Q: The target is a viral histone-like protein from Parabacteroides, possibly a single domain of it. Its sequence is: MAVRYKLTKINDNITGKEQVKYSVTTVSYGNVNLDMLAEQMADASTFTYGDVKGMIENLTLLISEALKEGNTVTIDGLGTFSVTAQPNRDVEEPSKIRAESIKLKGIGFKPSPKLKDRLSDIEFTRLK

The starting minibinder, our first reference, is: SEYEKRKAIPRKFFRIEAYLFRELEAARAAGDKERARIVTQALLELYWDMFKFALDPNYYPNF

The predicted pose of the binder on its target:
């Protein structure tokens, strides 16, 4: 079981001197989606496929509702969800920014220590 | 039997889930933000336990 990676040469000529670096990029085999996970969970348990789909939908609703109420959301073993914000336009004077001109930038996720530990035996292999 | 114990898990889960959602609704209706946060955490832990049960045929949730 190994995660594939590739090396990509990075040329840095900003200073007028060539500096050769390599970046590491993982290459996935594919995607495991919600339907595939729910099918596996139903096959391995006494829940139906519909039960599992409903449970996952309720989980996502609970997370979104808690975030909208101004909380972060922590699932021990998975991680912490949070929100980030941005202005509709560049902030030049704070006194001119109103709450209505602030919008969602994104959703942050910080993996839990337990999740990181589960990956501690992860192996990599070079994409040929 | 072990099979009968595993077959009972979804029913017990849904009973606890229903109770916790009722508690969450009550907390929100009362404006009790601290209680709502606590019940939400209990629901998240419940779901995470059930997903572990769903993925591991030897795992039993601790209700």
């Amino acid at each position: 079981m190994a995660v594939r990676y590739k090396l990509t040469k990075i040329n840095d000529n900003i200073t007028g001197k060539e500096q050769v670096k390599y970046s590491v990029t993982t290459v996935s085999y594919g995607n495991v989606n919600l339907d595939m996970l729910a099918e596996q969970m139903a096959d391995a348990s006494t829940f139906t496929y519909g039960d599992v789909k409903g449970m996952i939908e309720n989980l996502t609703l609970l997370i979104s509702e808690a975030l909208k109420e101004g909380n972060t959301v922590t699932i021990d073993g998975l991680g912490t969800f949070s929100v980030t914000a941005q202005p509709n336009r560049d902030v030049e004077e704070p006194s001119k920014i109103r709450a209505e001109s602030i919008k969602l930038k994104g959703i942050g996720f910080k993996p839990s220590p337990k999740l990181k530990d589960r990956l501690s035996d992860i192996e990599f292999t070079r994409l040929k | 039997s072990e099979y009968e114990k595993r077959k009972a898990i979804p029913r017990k889960f849904f009973r606890i889930e229903a109770y916790l959602f009722r508690e969450l609704e009550a907390a929100r209706a009362a404006g009790d933000k601290e209680r709502a946060r606590i019940v939400t955490q209990a629901l998240l832990e419940l779901y995470w336990d059930m997903f572990k049960f769903a993925l591991d045929p030897n795992y039993y949730p601790n209700f």

What site does it cover?

A: A largely hydrophobic target surface, with helical Met41, Met55 and Leu62, a loop bearing Thr46 and Phe47, and strand residues Ile75 and Leu78. Two binder helices lie against it. All structures and binding outcomes here are predictions, with no experimental measurements behind them.

Q: What comes of substituting binder Leu43 to Phe and Leu44 to Arg, in helix 2?

A: Predicted affinity falls sharply. Both leucines rest on target Leu62, and the mutant cannot be placed reliably. Burying arginine's charge there may be costly.

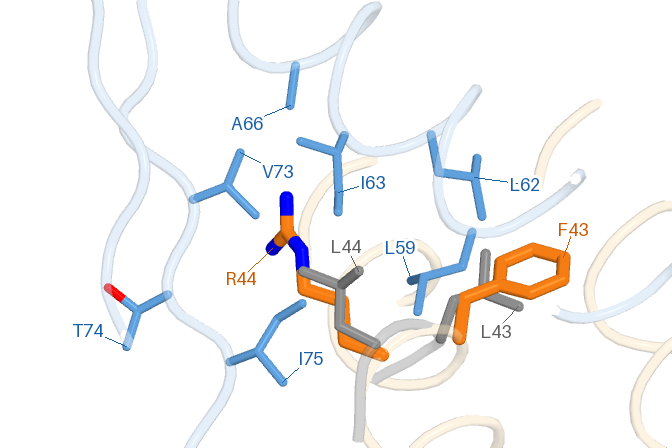
Leu43 to Phe and Leu44 to Arg near target Leu62 and Ile75, with old side chains gray, new ones orange and target residues blue. Dashes in these pictures mark polar contacts in a single prediction; the description keeps to bonds found in a majority of the models.

Q: And Leu43 to Phe with Arg28 to Asn, in helix 1?

A: This is a poorer predicted binder. Phe43 still meets target Leu62, though binder Leu44 no longer does, and the salt bridge to target Glu69 passes from Arg28 to binder Lys33. The milder loss suggests Arg44 hurts the previous mutant.

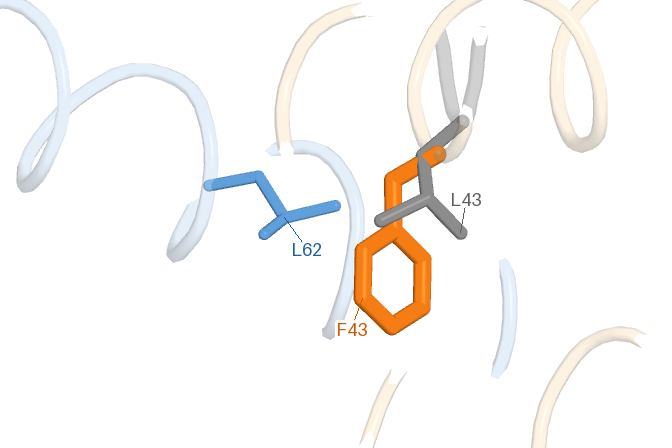
Leu43 to Phe beside target Leu62.

Q: What about Phe21 to Tyr and Arg28 to His, in helix 1?

A: Predicted binding is essentially unchanged, so the reference stays. Tyr21 keeps target Leu62 but loses Asn58, while His28 only grazes target Glu69, suggesting that salt bridge is dispensable.

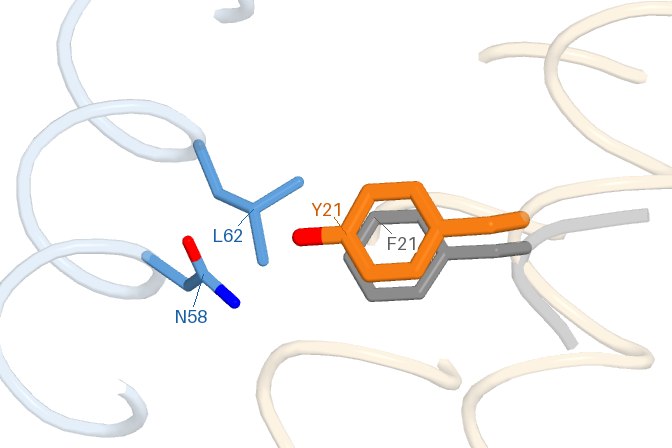
Phe21 to Tyr beside target Asn58 and Leu62.

Q: Pro10 to Val in helix 1, with Arg37 to Thr and Met50 to Val in helix 2?

A: Predicted binding is reduced. Val10 retains proline's contacts with target Thr46 and Phe47, but Thr37 scarcely reaches target Asn71 and Val50 loses target Met55. Those two side chains may be too short.

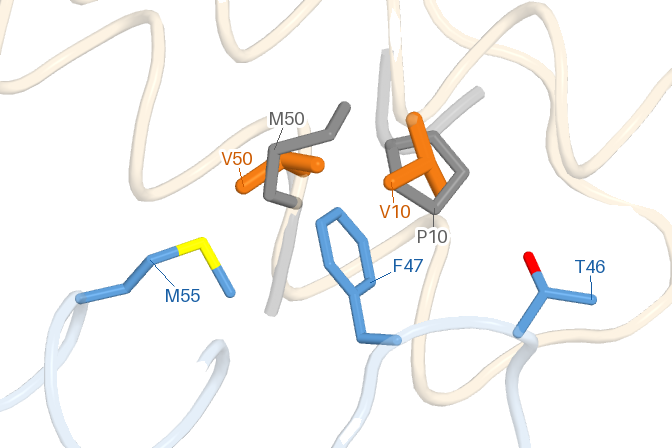
Pro10 to Val and Met50 to Val near target Thr46, Phe47 and Met55.

Q: How do Lys7 to Leu and Pro10 to Lys fare, in helix 1?

A: Predicted affinity rises, and this becomes the reference. Lys10 keeps proline's packing, adding a hydrogen bond to target Thr46's backbone and a salt bridge to target Asp51, although binder Arg6 and Phe13 lose contacts. Position 7 only brushes the target either way, so Lys10 seems the likelier contributor, but it is not isolated.

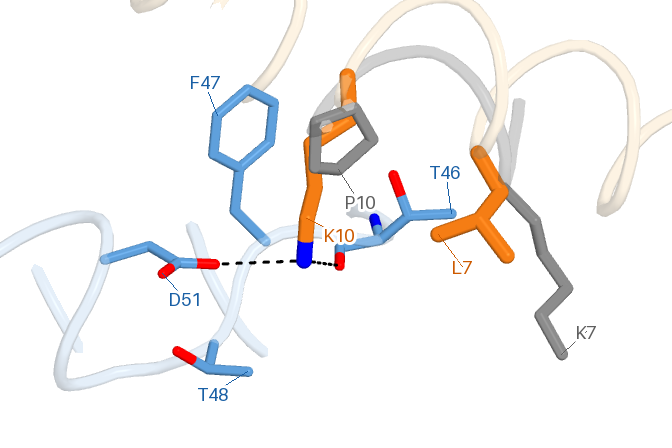
Lys7 to Leu and Pro10 to Lys near target Thr46, Phe47 and Asp51.

Q: What of Lys10 to Leu, Arg28 to Asn and, in helix 2, Trp48 to Val?

A: The combination is predicted to be strongly deleterious, leaving no dependable complex. Leucine cannot supply Lys10's polar bonds. Valine is probably too small to replace Trp48, which covers target Ile75, Gly77 and Leu78 and hydrogen-bonds to Asp76's backbone.

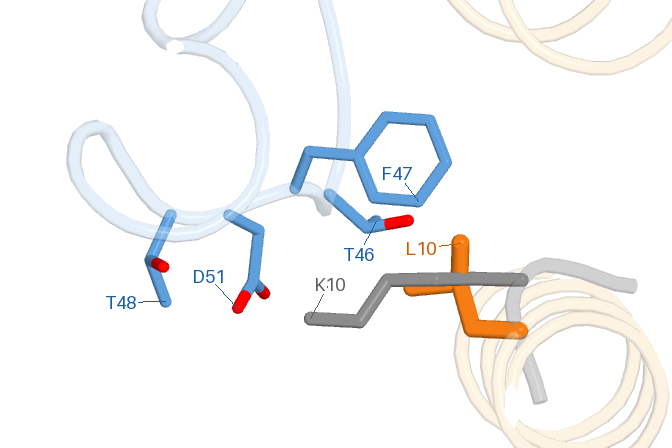
Lys10 to Leu near target Thr46, Phe47 and Asp51.

Q: And Leu24 to Trp in helix 1, with Ala54 to Met and Leu55 to Met in helix 2?

A: This is a better predicted binder, and all three substitutions enter the reference. Where Leu24 hardly reaches target Leu62, Trp24 lies against Leu61, Leu62 and Glu65. Ala54 meets only target Phe47, whereas Met54 adds target Met41, Ser45, Val52 and Met55. Binder position 55 stays on target Met41. Fuller packing at 24 and 54 plausibly helps, though their shares are unknown.

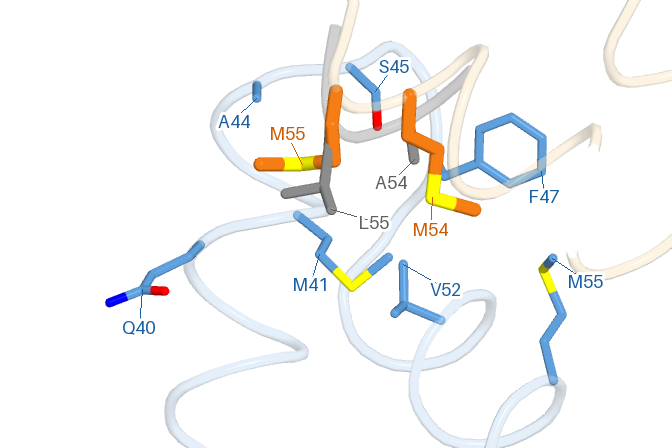
Ala54 to Met and Leu55 to Met near target Met41, Phe47, Val52 and Met55.

Q: Arg6 to Tyr and Glu17 to Phe in helix 1, plus Tyr47 to Ser in helix 2?

A: Predicted binding is greatly reduced, and the binder's placement becomes uncertain. Arg6 and Glu17 have only marginal contacts, but Tyr47 nestles among target Met55, Leu59 and Leu62 and hydrogen-bonds to Asn58. Losing its ring is the likeliest cause.

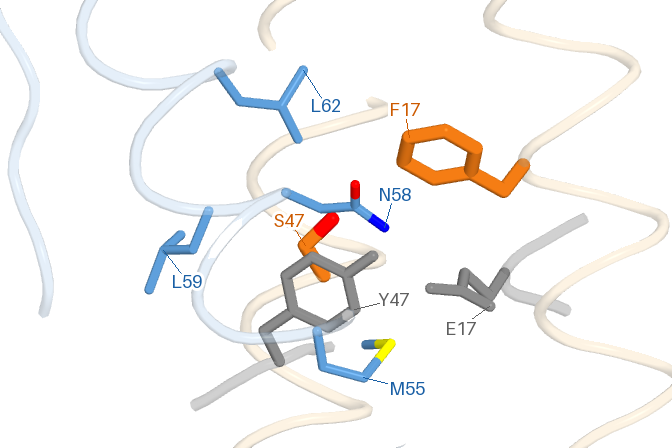
Tyr47 to Ser and Glu17 to Phe near target Met55, Asn58, Leu59 and Leu62.

Q: What about Phe13 to Asn, in helix 1, with Leu44 to Met?

A: Predicted affinity falls. Small, polar Asn13 gives up phenylalanine's packing against target Phe47 and Met55. Met44 keeps target Ile75 but trades Leu62 for Val73, and binder Trp48 loses its hydrogen bond. Either substitution could be responsible.

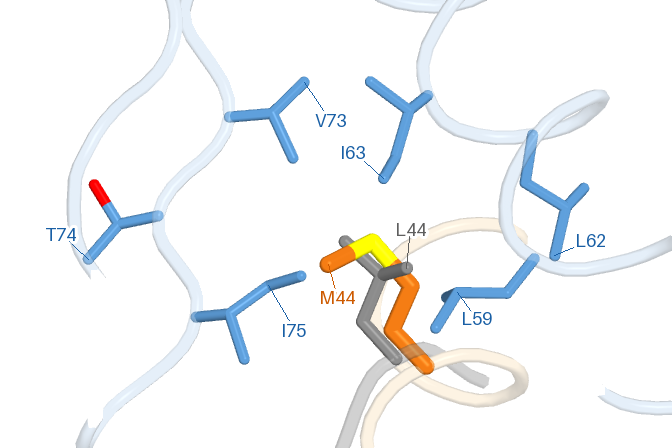
Leu44 to Met near target Leu62, Val73 and Ile75.

Q: Lys33 to Arg, Thr40 to Ile and Tyr47 to Trp, all in helix 2?

A: The mutant is a much poorer predicted binder. Arg33 preserves the salt bridge to target Glu69, and Ile40 settles against target Ala66. Trp47, however, loses target Asn58 and Leu62, keeping Leu59 and hydrogen-bonding to target Met55's backbone. The larger ring may fit badly.

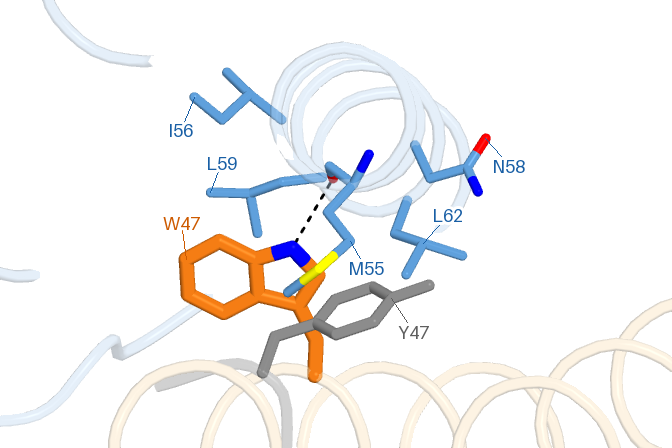
Tyr47 to Trp among target Met55, Asn58, Leu59 and Leu62.

Q: How about Phe14 to His in helix 1, with Leu43 to Tyr and Phe51 to Trp in helix 2?

A: Predicted affinity falls steeply. In the reference, Phe14 contacts target Phe47 and Asp51, Leu43 meets target Leu62, and Phe51 sits among target Met41, Met55 and Ile56. Added polarity or bulk may disrupt this, but no trustworthy arrangement emerges to show how.

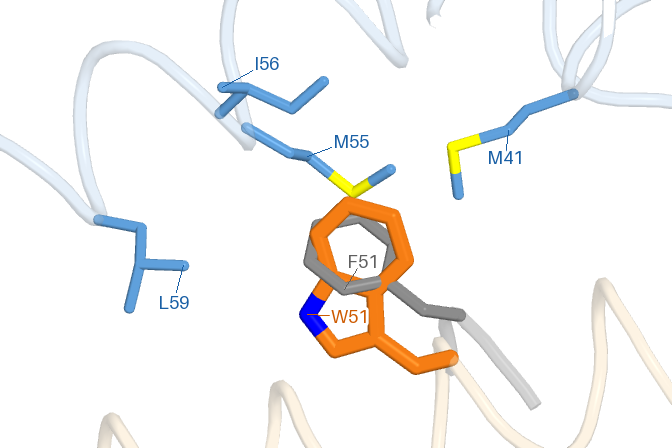
Phe51 to Trp near target Met41, Met55 and Ile56.

Q: And Phe13 to Arg with Phe51 to Met?

A: The pair is predicted to be highly deleterious. Met51 keeps phenylalanine's partners and adds target Leu59, while Arg13 merely skims target Phe47 and Met55. A charge beside that nonpolar patch may be to blame, as may losing the ring at 51.

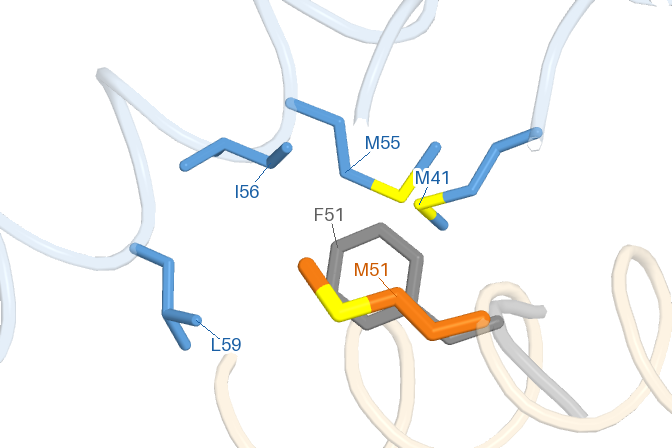
Phe51 to Met near target Met41, Met55, Ile56 and Leu59.

Q: What happens with Glu17 to Gln and Tyr47 to Thr?

A: Predicted binding is reduced. Position 17 remains peripheral, but Thr47 retains only target Leu59, and binder Phe13 and Trp24 lose packing too. Threonine seems too short to span tyrosine's site.

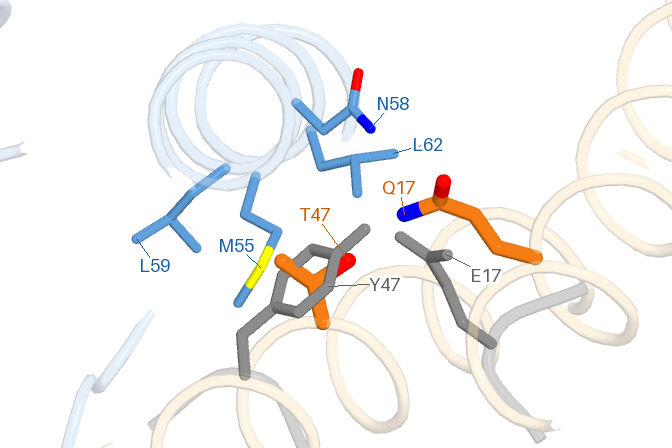
Glu17 to Gln and Tyr47 to Thr near target Asn58, Leu59 and Leu62.

Q: Phe13 to Met, with binder Met55 to Tyr?

A: That gives a poorer predicted binder. Neither new side chain holds a lasting contact, so position 13 loses target Phe47 and Met55, and position 55 loses target Met41. Shape may matter here as well as hydrophobicity.

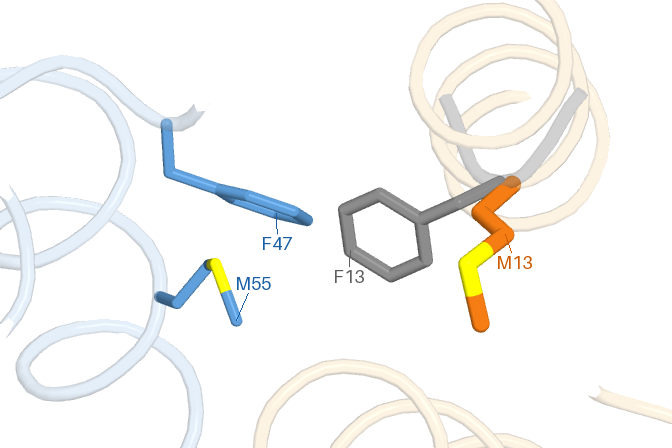
Phe13 to Met beside target Phe47 and Met55.

Q: What of Phe21 to Leu and Phe51 to Ile?

A: Predicted affinity falls. Leu21 loses target Leu62 and only brushes Asn58, while Ile51 keeps target Met41 and Met55 but loses Ile56. The smaller side chains probably lack the rings' reach.

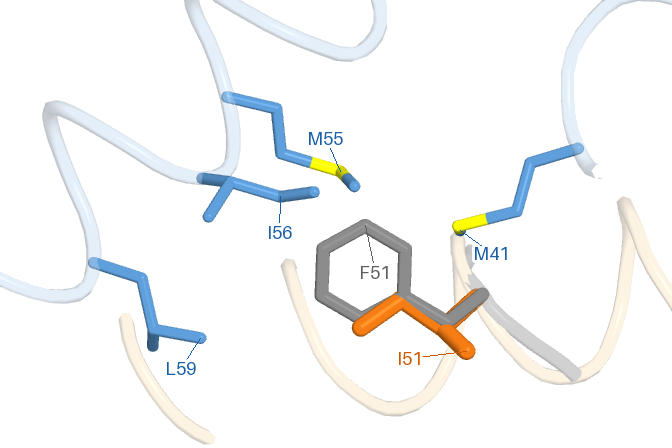
Phe51 to Ile near target Met41, Met55 and Ile56.

Q: And Leu7 to Ser, Leu44 to Gly and Tyr47 to Phe?

A: Predicted binding is severely reduced, with no convincing bound structure. Leu7 has little contact to lose, but glycine removes Leu44's packing against target Leu62 and Ile75 and may loosen the helix. Phenylalanine lacks the hydroxyl for bonding to target Asn58. These effects cannot be separated.

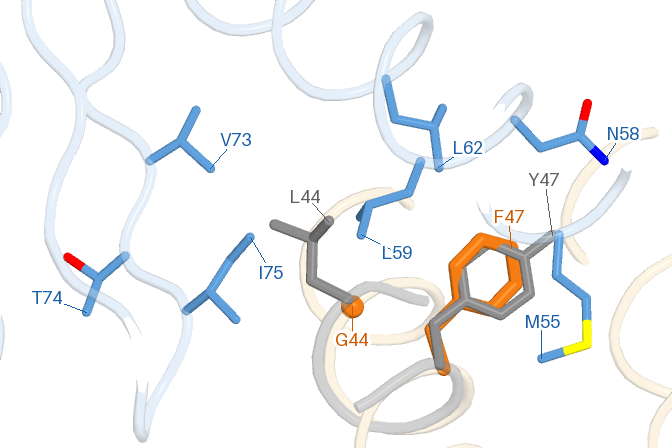
Leu44 to Gly and Tyr47 to Phe near target Asn58, Leu62 and Ile75.

Q: Which design is best overall?

A: The reference carrying Lys7 to Leu, Pro10 to Lys, Leu24 to Trp, Ala54 to Met and Leu55 to Met. It is a far better predicted binder than the start, with a confidently modelled interface: SEYEKRLAIKRKFFRIEAYLFREWEAARAAGDKERARIVTQALLELYWDMFKFMMDPNYYPNF

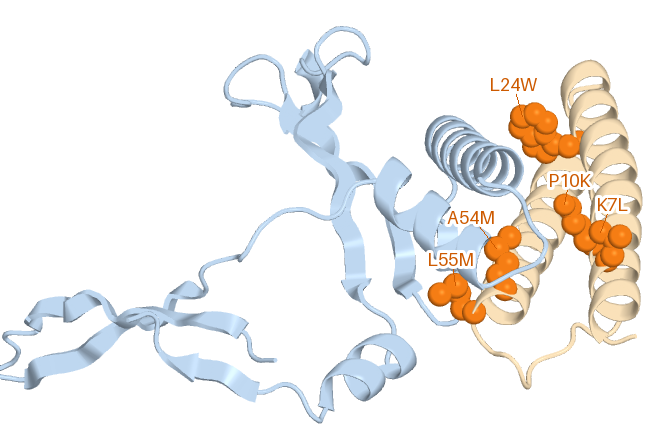
The final complex, with the target pale blue, the binder pale orange and substituted side chains as orange spheres.

Q: What does this target want from a binder?

A: The predictions favor broad hydrophobic packing with a few polar anchors, though grouped substitutions make each position's role an inference. On the binder, that means Lys10 by target Thr46 and Asp51, large Trp24 over target Leu61 and Leu62, and long, flexible Met54 between target Met41 and Phe47. They also favor keeping Tyr47 against target Asn58 and its nonpolar neighbors, aromatic rings at 13, 14, 21, 48 and 51, and leucines at 43 and 44. They disfavor shrinking these packing residues, placing charge at 13 or 44, and replacing Tyr47 with something either smaller or bulkier.